Researcher: How does a minibinder hold on to a helical surface where small polar side chains and charged groups surround only a little exposed hydrocarbon? That is the problem at this site on an ArsR family DNA-binding transcriptional regulator from Alphaproteobacteria.

Target: MSSADTEKTVEQLSALAQTTRLAVFRMLVQAGPTGMAAGQIGERLGVAKNTLSSHLSVLQHAGLIGRRRDGRNLIYGVRIDEVAGLIRVLVQDCCGGHPEVCAPIRDLTPTD

Starting binder: SLERERRIRRLGRKMLKQLKKAREKFAGNEMLRGYAEEAIKNLKAYIRSGSEEDWEEAKKYFFKLANRAENPELAEAAQYYIEIEDLLEQ

Modeller: Polar groups give up water when covered, so a binder has to offer them partners as well as fit their shape. All the structures and binding changes here are computed from modelled interfaces, not measured. Each round makes substitutions in the parent sequence, the best binder so far.

Researcher: The first round combines F63T, N67L, I82G and E85Y. What do the old residues touch?

Modeller: Binder Phe63 rests against target Ser57, Val58 and His61, while binder Asn67 meets target Ser14 and Val58 and hydrogen-bonds to Arg21. Binder Ile82 and Glu85 only graze the target. The variant is predicted to bind much more weakly, so the parent stays. No reliable pose emerges to show which change is responsible.

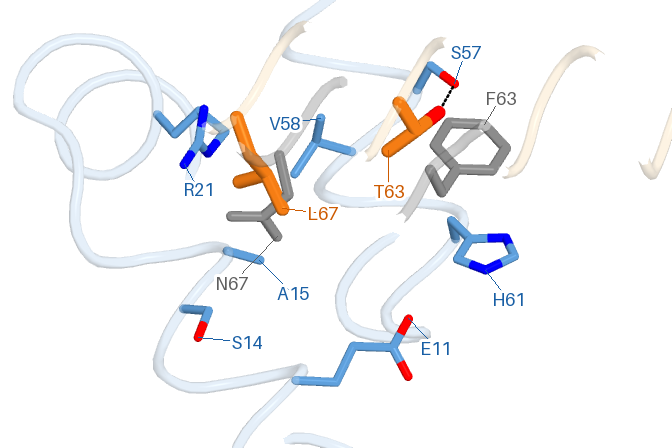
N67L and F63T, with old side chains in gray and new ones in orange, near target Ser14, Arg21, Val58 and His61 in blue. The close-ups each come from a single predicted structure, whose polar contacts are dashed; some don't hold up in repeat predictions, and the text doesn't count them.

Researcher: What about K59S with F63Y?

Modeller: Binder Lys59 brushes target His61, which the binder's Phe63 also touches. This pair is predicted to weaken binding and is dropped. Its placement is uncertain; burying tyrosine's hydroxyl could be costly, but so could shortening the lysine.

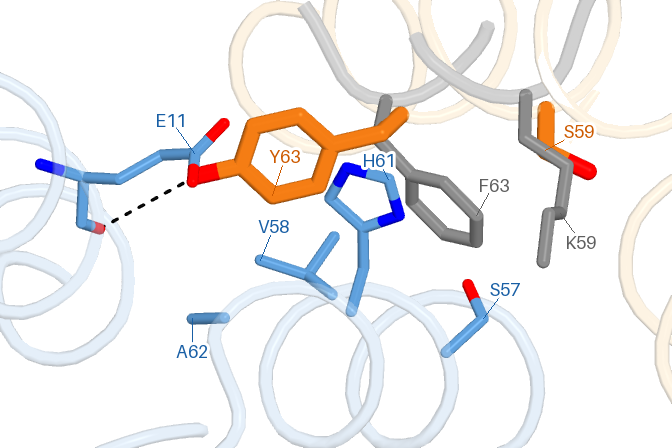
F63Y and K59S beside target Ser57, Val58 and His61.

Researcher: N67A removes the binder amide that sits by target Ser14, Arg21 and Val58. How does it fare?

Modeller: It is predicted to bind much more tightly and becomes the parent sequence. Binder Ala67 still touches target Ser14 and hydrogen-bonds to Arg21 through its backbone. Binder Lys64, Arg68 and Glu70 gain polar contacts with target Glu7, Ser14 and Gln18, respectively, although binder Glu70 lets go of target His55, and binder Asp86 of target Arg69. The smaller side chain probably lets helix 3 settle more favorably.

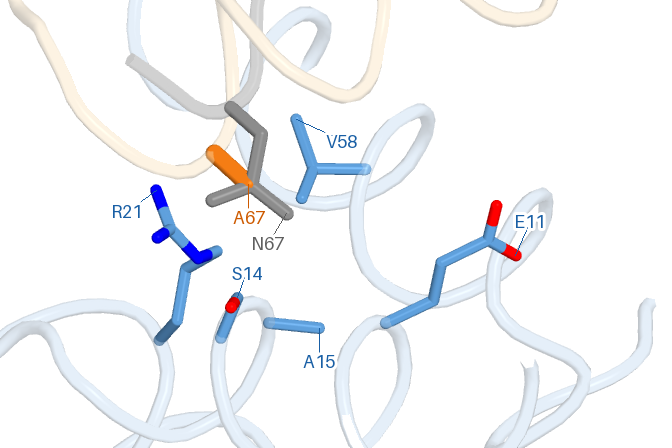
N67A among target Ser14, Ala15, Arg21 and Val58.

Researcher: What happens with K60E and A78L?

Modeller: Binder Lys60, on helix 3, lies just within reach of target Glu7, and binder Ala78, on helix 4, sits against target Ser54. Together the substitutions are predicted to strengthen binding, and both carry forward. Leucine keeps the Ser54 contact, and binder Gln79 gains a hydrogen bond to that serine. This may outweigh putting the new glutamate near a like charge on target Glu7.

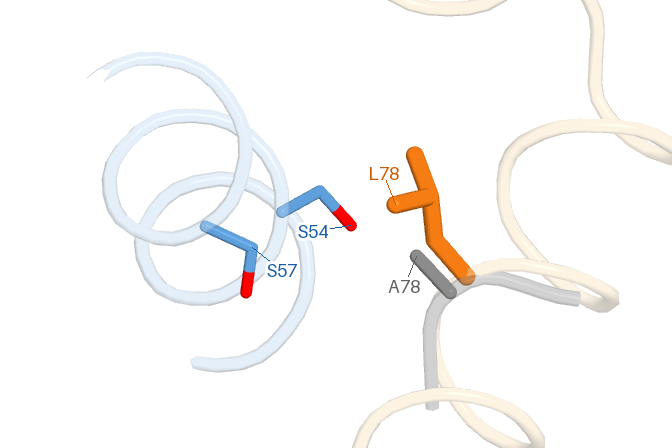
A78L next to target Ser54 and Ser57.

Researcher: And A67G with I82Y?

Modeller: Binder Ala67 contacts target Ser14 and Arg21, and binder Ile82 now leans on target Ser53. Binding is predicted to weaken greatly, leaving the parent unchanged. There is no dependable pose, but glycine could loosen helix 3, or tyrosine could crowd the face of helix 4.

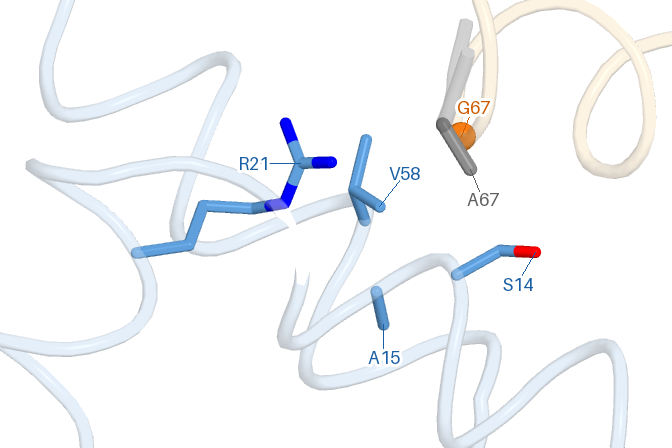
A67G with target Ser14, Ala15, Arg21 and Val58.

Researcher: How about E60T, R68A, L78F and E89W?

Modeller: Binder Glu60 is near target Glu7, and binder Leu78 touches target Ser54. Binder Arg68 forms a salt bridge with target Glu11 and a hydrogen bond with Ser14, while binder Glu89 pairs with target Arg67. This design is predicted to bind far more weakly and is set aside. Phenylalanine reaches target Ser54 and Ser57, but the other new residues make no lasting contact. Binder Lys64 also loses target Glu11, and binder Gln79 its hydrogen bonds to target Asn50 and Ser53. The added packing apparently cannot repay the polar losses.

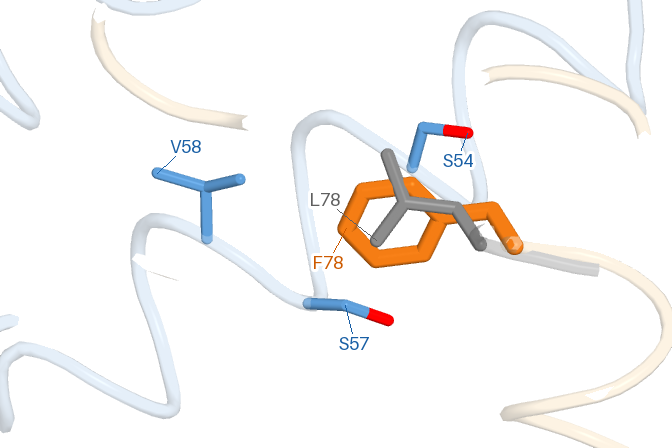
L78F alongside target Ser54, Ser57 and Val58.

Researcher: L78A alone restores the binder's alanine opposite target Ser54. What follows?

Modeller: It is predicted to bind more weakly, so leucine stays. Alanine still touches that serine, but binder Gln79 loses hydrogen bonds to target Ser53 and Ser54. In this parent, leucine may help position its neighbor.

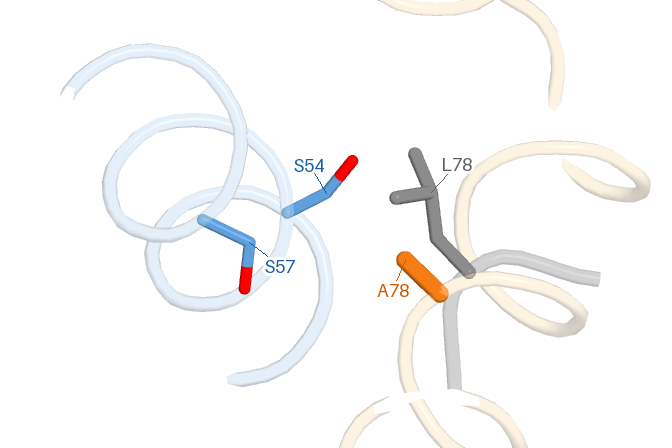
L78A next to target Ser54 and Ser57.

Researcher: K59Y replaces the binder lysine now lying against target His61. What does a ring do there?

Modeller: The substitution is predicted to weaken binding less dramatically than a wholesale loss of the interface would suggest, but before considering it, F63H, A66K, I82V and E89V need their turn. Binder Phe63 covers target Ser57, Val58 and His61, and binder Ala66 skims target Arg21 and Val58. Binder Ile82 meets target Ser53, and binder Glu89 pairs with target Arg67. This combination is predicted to weaken binding sharply and is not kept. No trustworthy pose results. A more polar ring, a lysine near an arginine and a removed acid are all plausible costs.

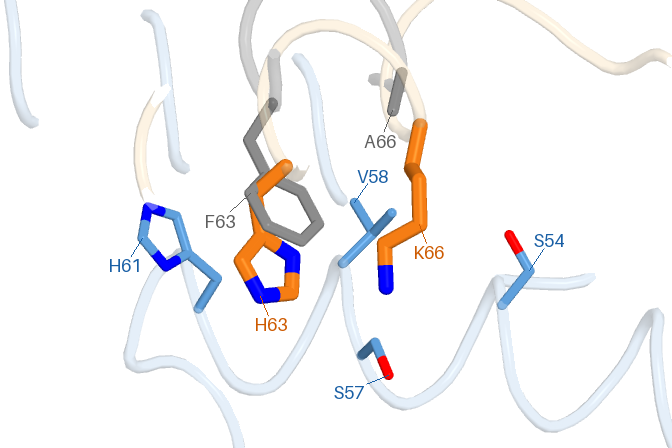
F63H and A66K near target Ser54, Ser57, Val58 and His61.

Researcher: Then for K59Y, opposite target His61, what do the contacts show?

Modeller: The variant is predicted to bind more weakly, and lysine is retained. Tyrosine lies against the same histidine, so the contacts do not explain the difference.

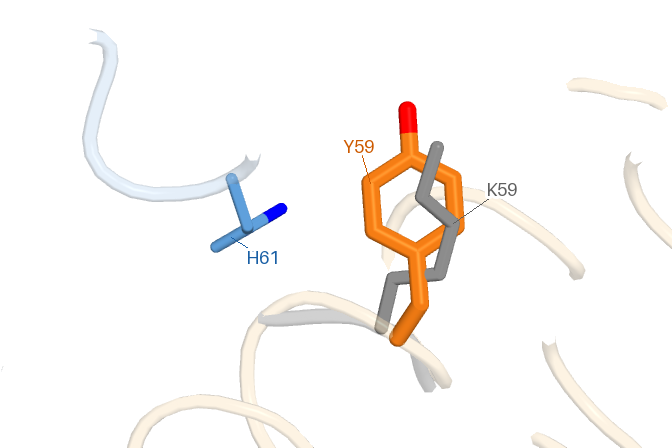
K59Y beside target His61.

Researcher: What about F26H and M31L?

Modeller: Binder Phe26, in a loop, and Met31, on helix 2, have no persistent target partner. Predicted binding is about the same, and the parent stands. Neither replacement engages the target either, which probably explains the indifference.

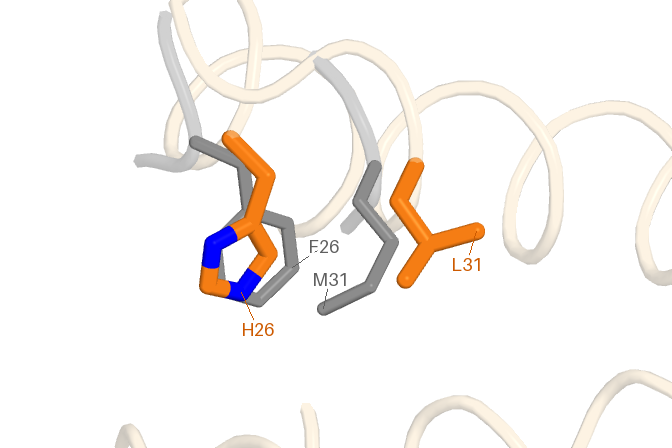
F26H and M31L, with no target residue close enough to draw.

Researcher: The next round brings K59T, R68Y, Q79T and I82Q. What is being replaced?

Modeller: Binder Lys59 touches target His61, binder Arg68 holds target Glu11 and Ser14, and binder Ile82 meets target Ser53. Binder Gln79 lies against target Asn50, hydrogen-bonding to its backbone and to Ser53 and Ser54. The result is predicted to bind much more weakly and is discarded. It cannot be placed with confidence, though tyrosine lacks arginine's charge and threonine lacks glutamine's reach, and either might matter.

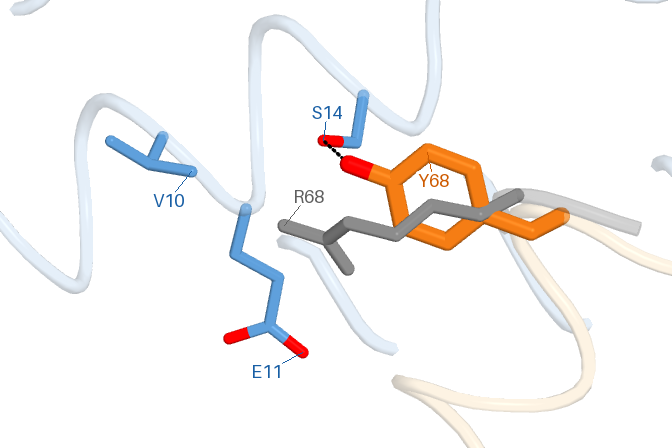
R68Y near target Val10, Glu11 and Ser14.

Researcher: And A75V with Q79G?

Modeller: Binder Ala75, on helix 4, only brushes target Ser54, while binder Gln79 links target Asn50, Ser53 and Ser54. The pair is predicted to weaken binding greatly, so the parent is unchanged. Valine reaches target Asn50, but glycine holds nothing steadily. Losing the amide and making the helix more flexible are likely costs, though neither substitution is tested alone.

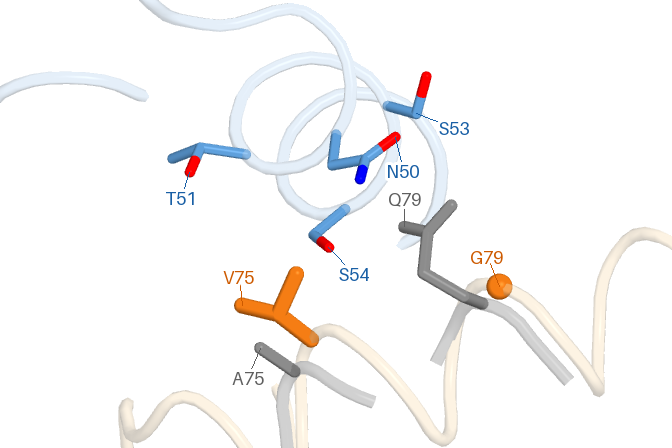
Q79G and A75V by target Asn50, Thr51, Ser53 and Ser54.

Researcher: What comes of N29D, A67N, R68N and L78W?

Modeller: Binder Asn29 is a loop residue without a regular target contact. Binder Ala67 and Arg68 together engage target Glu11, Ser14 and Arg21, and binder Leu78 meets target Ser54. This variant is predicted to bind far more weakly and is dropped. Its pose is unresolved, but it reverses the favorable N67A substitution, which probably contributes.

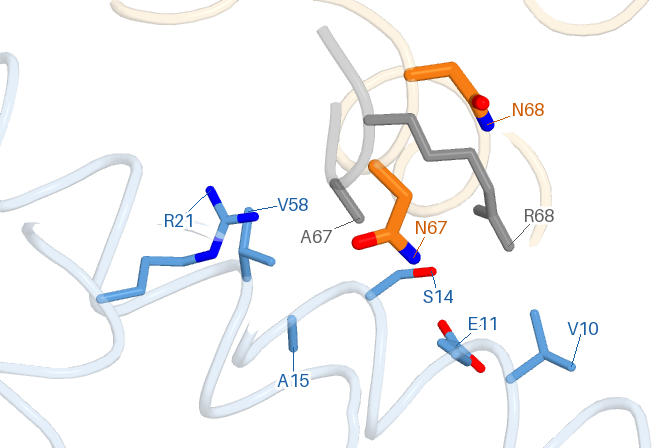
A67N and R68N among target Glu11, Ser14, Arg21 and Val58.

Researcher: R68T changes only the binder arginine that contacts target Glu11 and Ser14. What is the effect?

Modeller: It is predicted to weaken binding severely, so arginine stays. Threonine finds no stable partner, and binder Lys64 loses its salt bridge to target Glu11 too. The long, positively charged side chain seems to support a network beyond its own contacts.

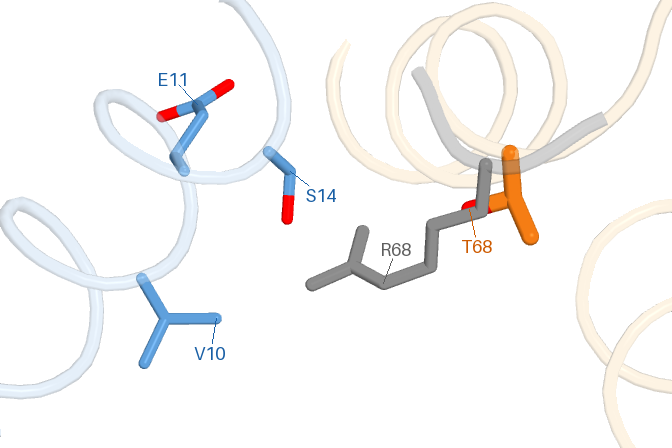
R68T near target Val10, Glu11 and Ser14.

Researcher: How do E60K, N71S, A75V and L78A fare together?

Modeller: Binder Glu60 faces target Glu7, binder Asn71 sits in a loop with no lasting contact, and binder Ala75 and Leu78 both approach target Ser54, the former only lightly. The design is predicted to bind more tightly and becomes the parent sequence. Binder Lys60 forms a salt bridge with target Glu7, binder Val75 rests on target Asn50, and binder Ser71 remains unengaged. Binder Ala78 still touches target Ser54, though binder Gln79 loses its hydrogen bond there. Since L78A alone is unfavorable, the other changes presumably compensate, perhaps through charge pairing and added packing.

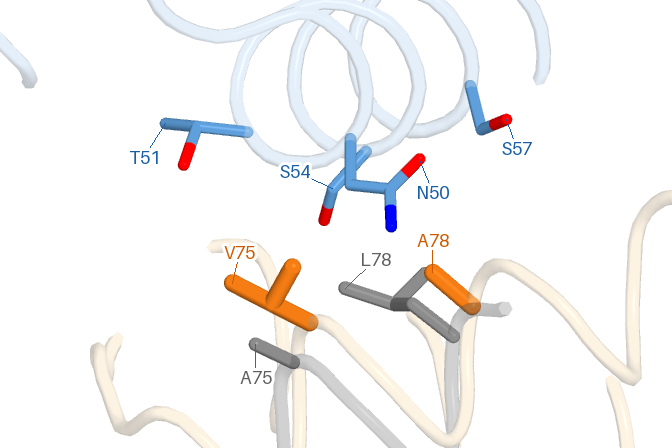
A75V and L78A by target Asn50, Thr51, Ser54 and Ser57.

Researcher: What about K59A, F63L, A66S and V75I?

Modeller: Binder Lys59 and Phe63 share target His61, with the ring also covering target Ser57 and Val58. Binder Ala66 grazes target Arg21 and Val58, and binder Val75 meets target Asn50. Binding is predicted to weaken greatly, and the parent holds. Serine and isoleucine keep their predecessors' contacts, but binder Ala59 loses the histidine and binder Leu63 misses target Val58. Thinner packing over that patch is a likely cause.

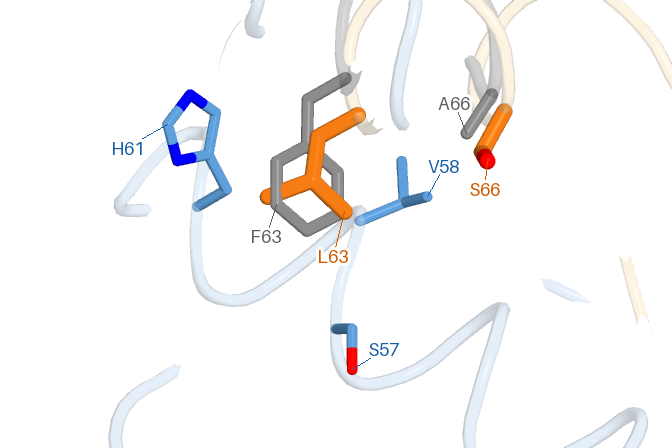
F63L and A66S beside target Ser57, Val58 and His61.

Researcher: And A67Y with R68W?

Modeller: Binder Ala67 contacts target Ser14 and Arg21, and binder Arg68 bonds to target Glu11 and Ser14. The variant is predicted to bind much more weakly and is not kept. Tyrosine spreads over target Glu11, Ser14, Ala15 and Val58 and retains the backbone bond to Arg21. Tryptophan touches target Ser14, and binder Val75 gains target Thr51. However, target Glu11 loses its salt bridges to binder positions 64 and 68, suggesting that broader contact cannot replace charge pairing here.

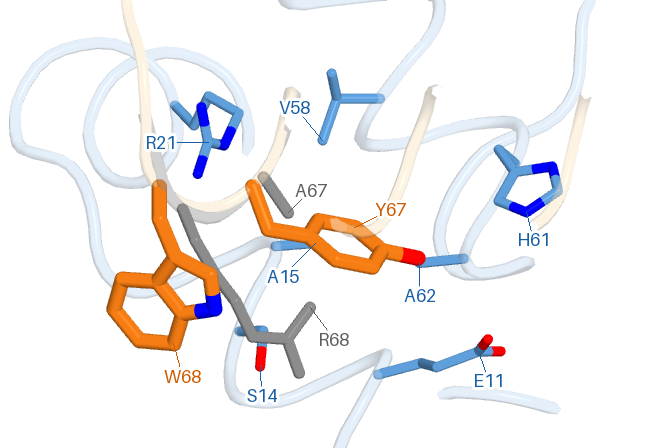
A67Y and R68W among target Glu11, Ser14, Ala15, Arg21 and Val58.

Researcher: Which design ranks highest overall?

Modeller: The one differing from the start by N67A, N71S and A75V. It is predicted to bind much more tightly than the starting binder, with a confidently modelled interface.

Final binder: SLERERRIRRLGRKMLKQLKKAREKFAGNEMLRGYAEEAIKNLKAYIRSGSEEDWEEAKKYFFKLAARAESPELVEAAQYYIEIEDLLEQ

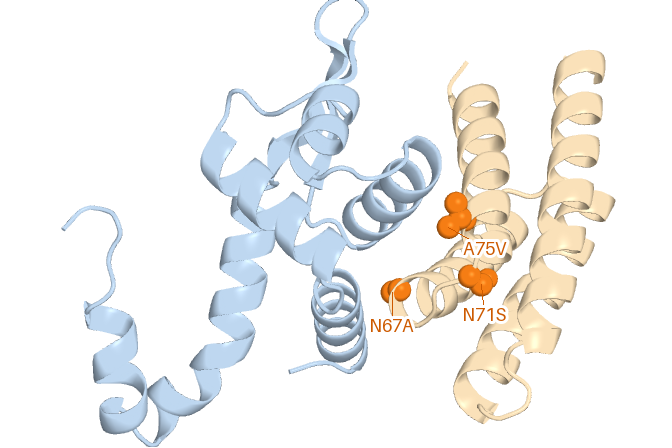
The whole final complex, with the target pale blue, the binder pale orange and side chains that differ from the start as orange spheres.

Researcher: What does this target want from a binder?

Modeller: On binder helix 3, the predictions favor a small alanine at 67 against target Ser14, arginine at 68 for target Glu11 and Ser14, and lysine over tyrosine at 59 beside target His61. Single substitutions support each. With less direct evidence, they favor binder Phe63 across target Ser57, Val58 and His61, and binder Lys60 and Lys64 facing the acidic patch of target Glu7 and Glu11.

In the following loop, binder Glu70 hydrogen-bonds to target Gln18. On helix 4, the favored design sets nonpolar Val75, Ala78 and Ile82 against target Asn50, Ser54 and Ser53, respectively, although leucine outranks alanine at 78 in the one direct comparison. Binder Gln79 offers a long amide to target Asn50 and Ser53, and the acidic binder residues Asp86 and Glu89 pair with target Arg67.

The predictions argue against asparagine at binder position 67 and against giving up the binder's Arg68. From combined substitutions, they also caution against glycine in the interface helices and against trading salt bridges for aromatic bulk.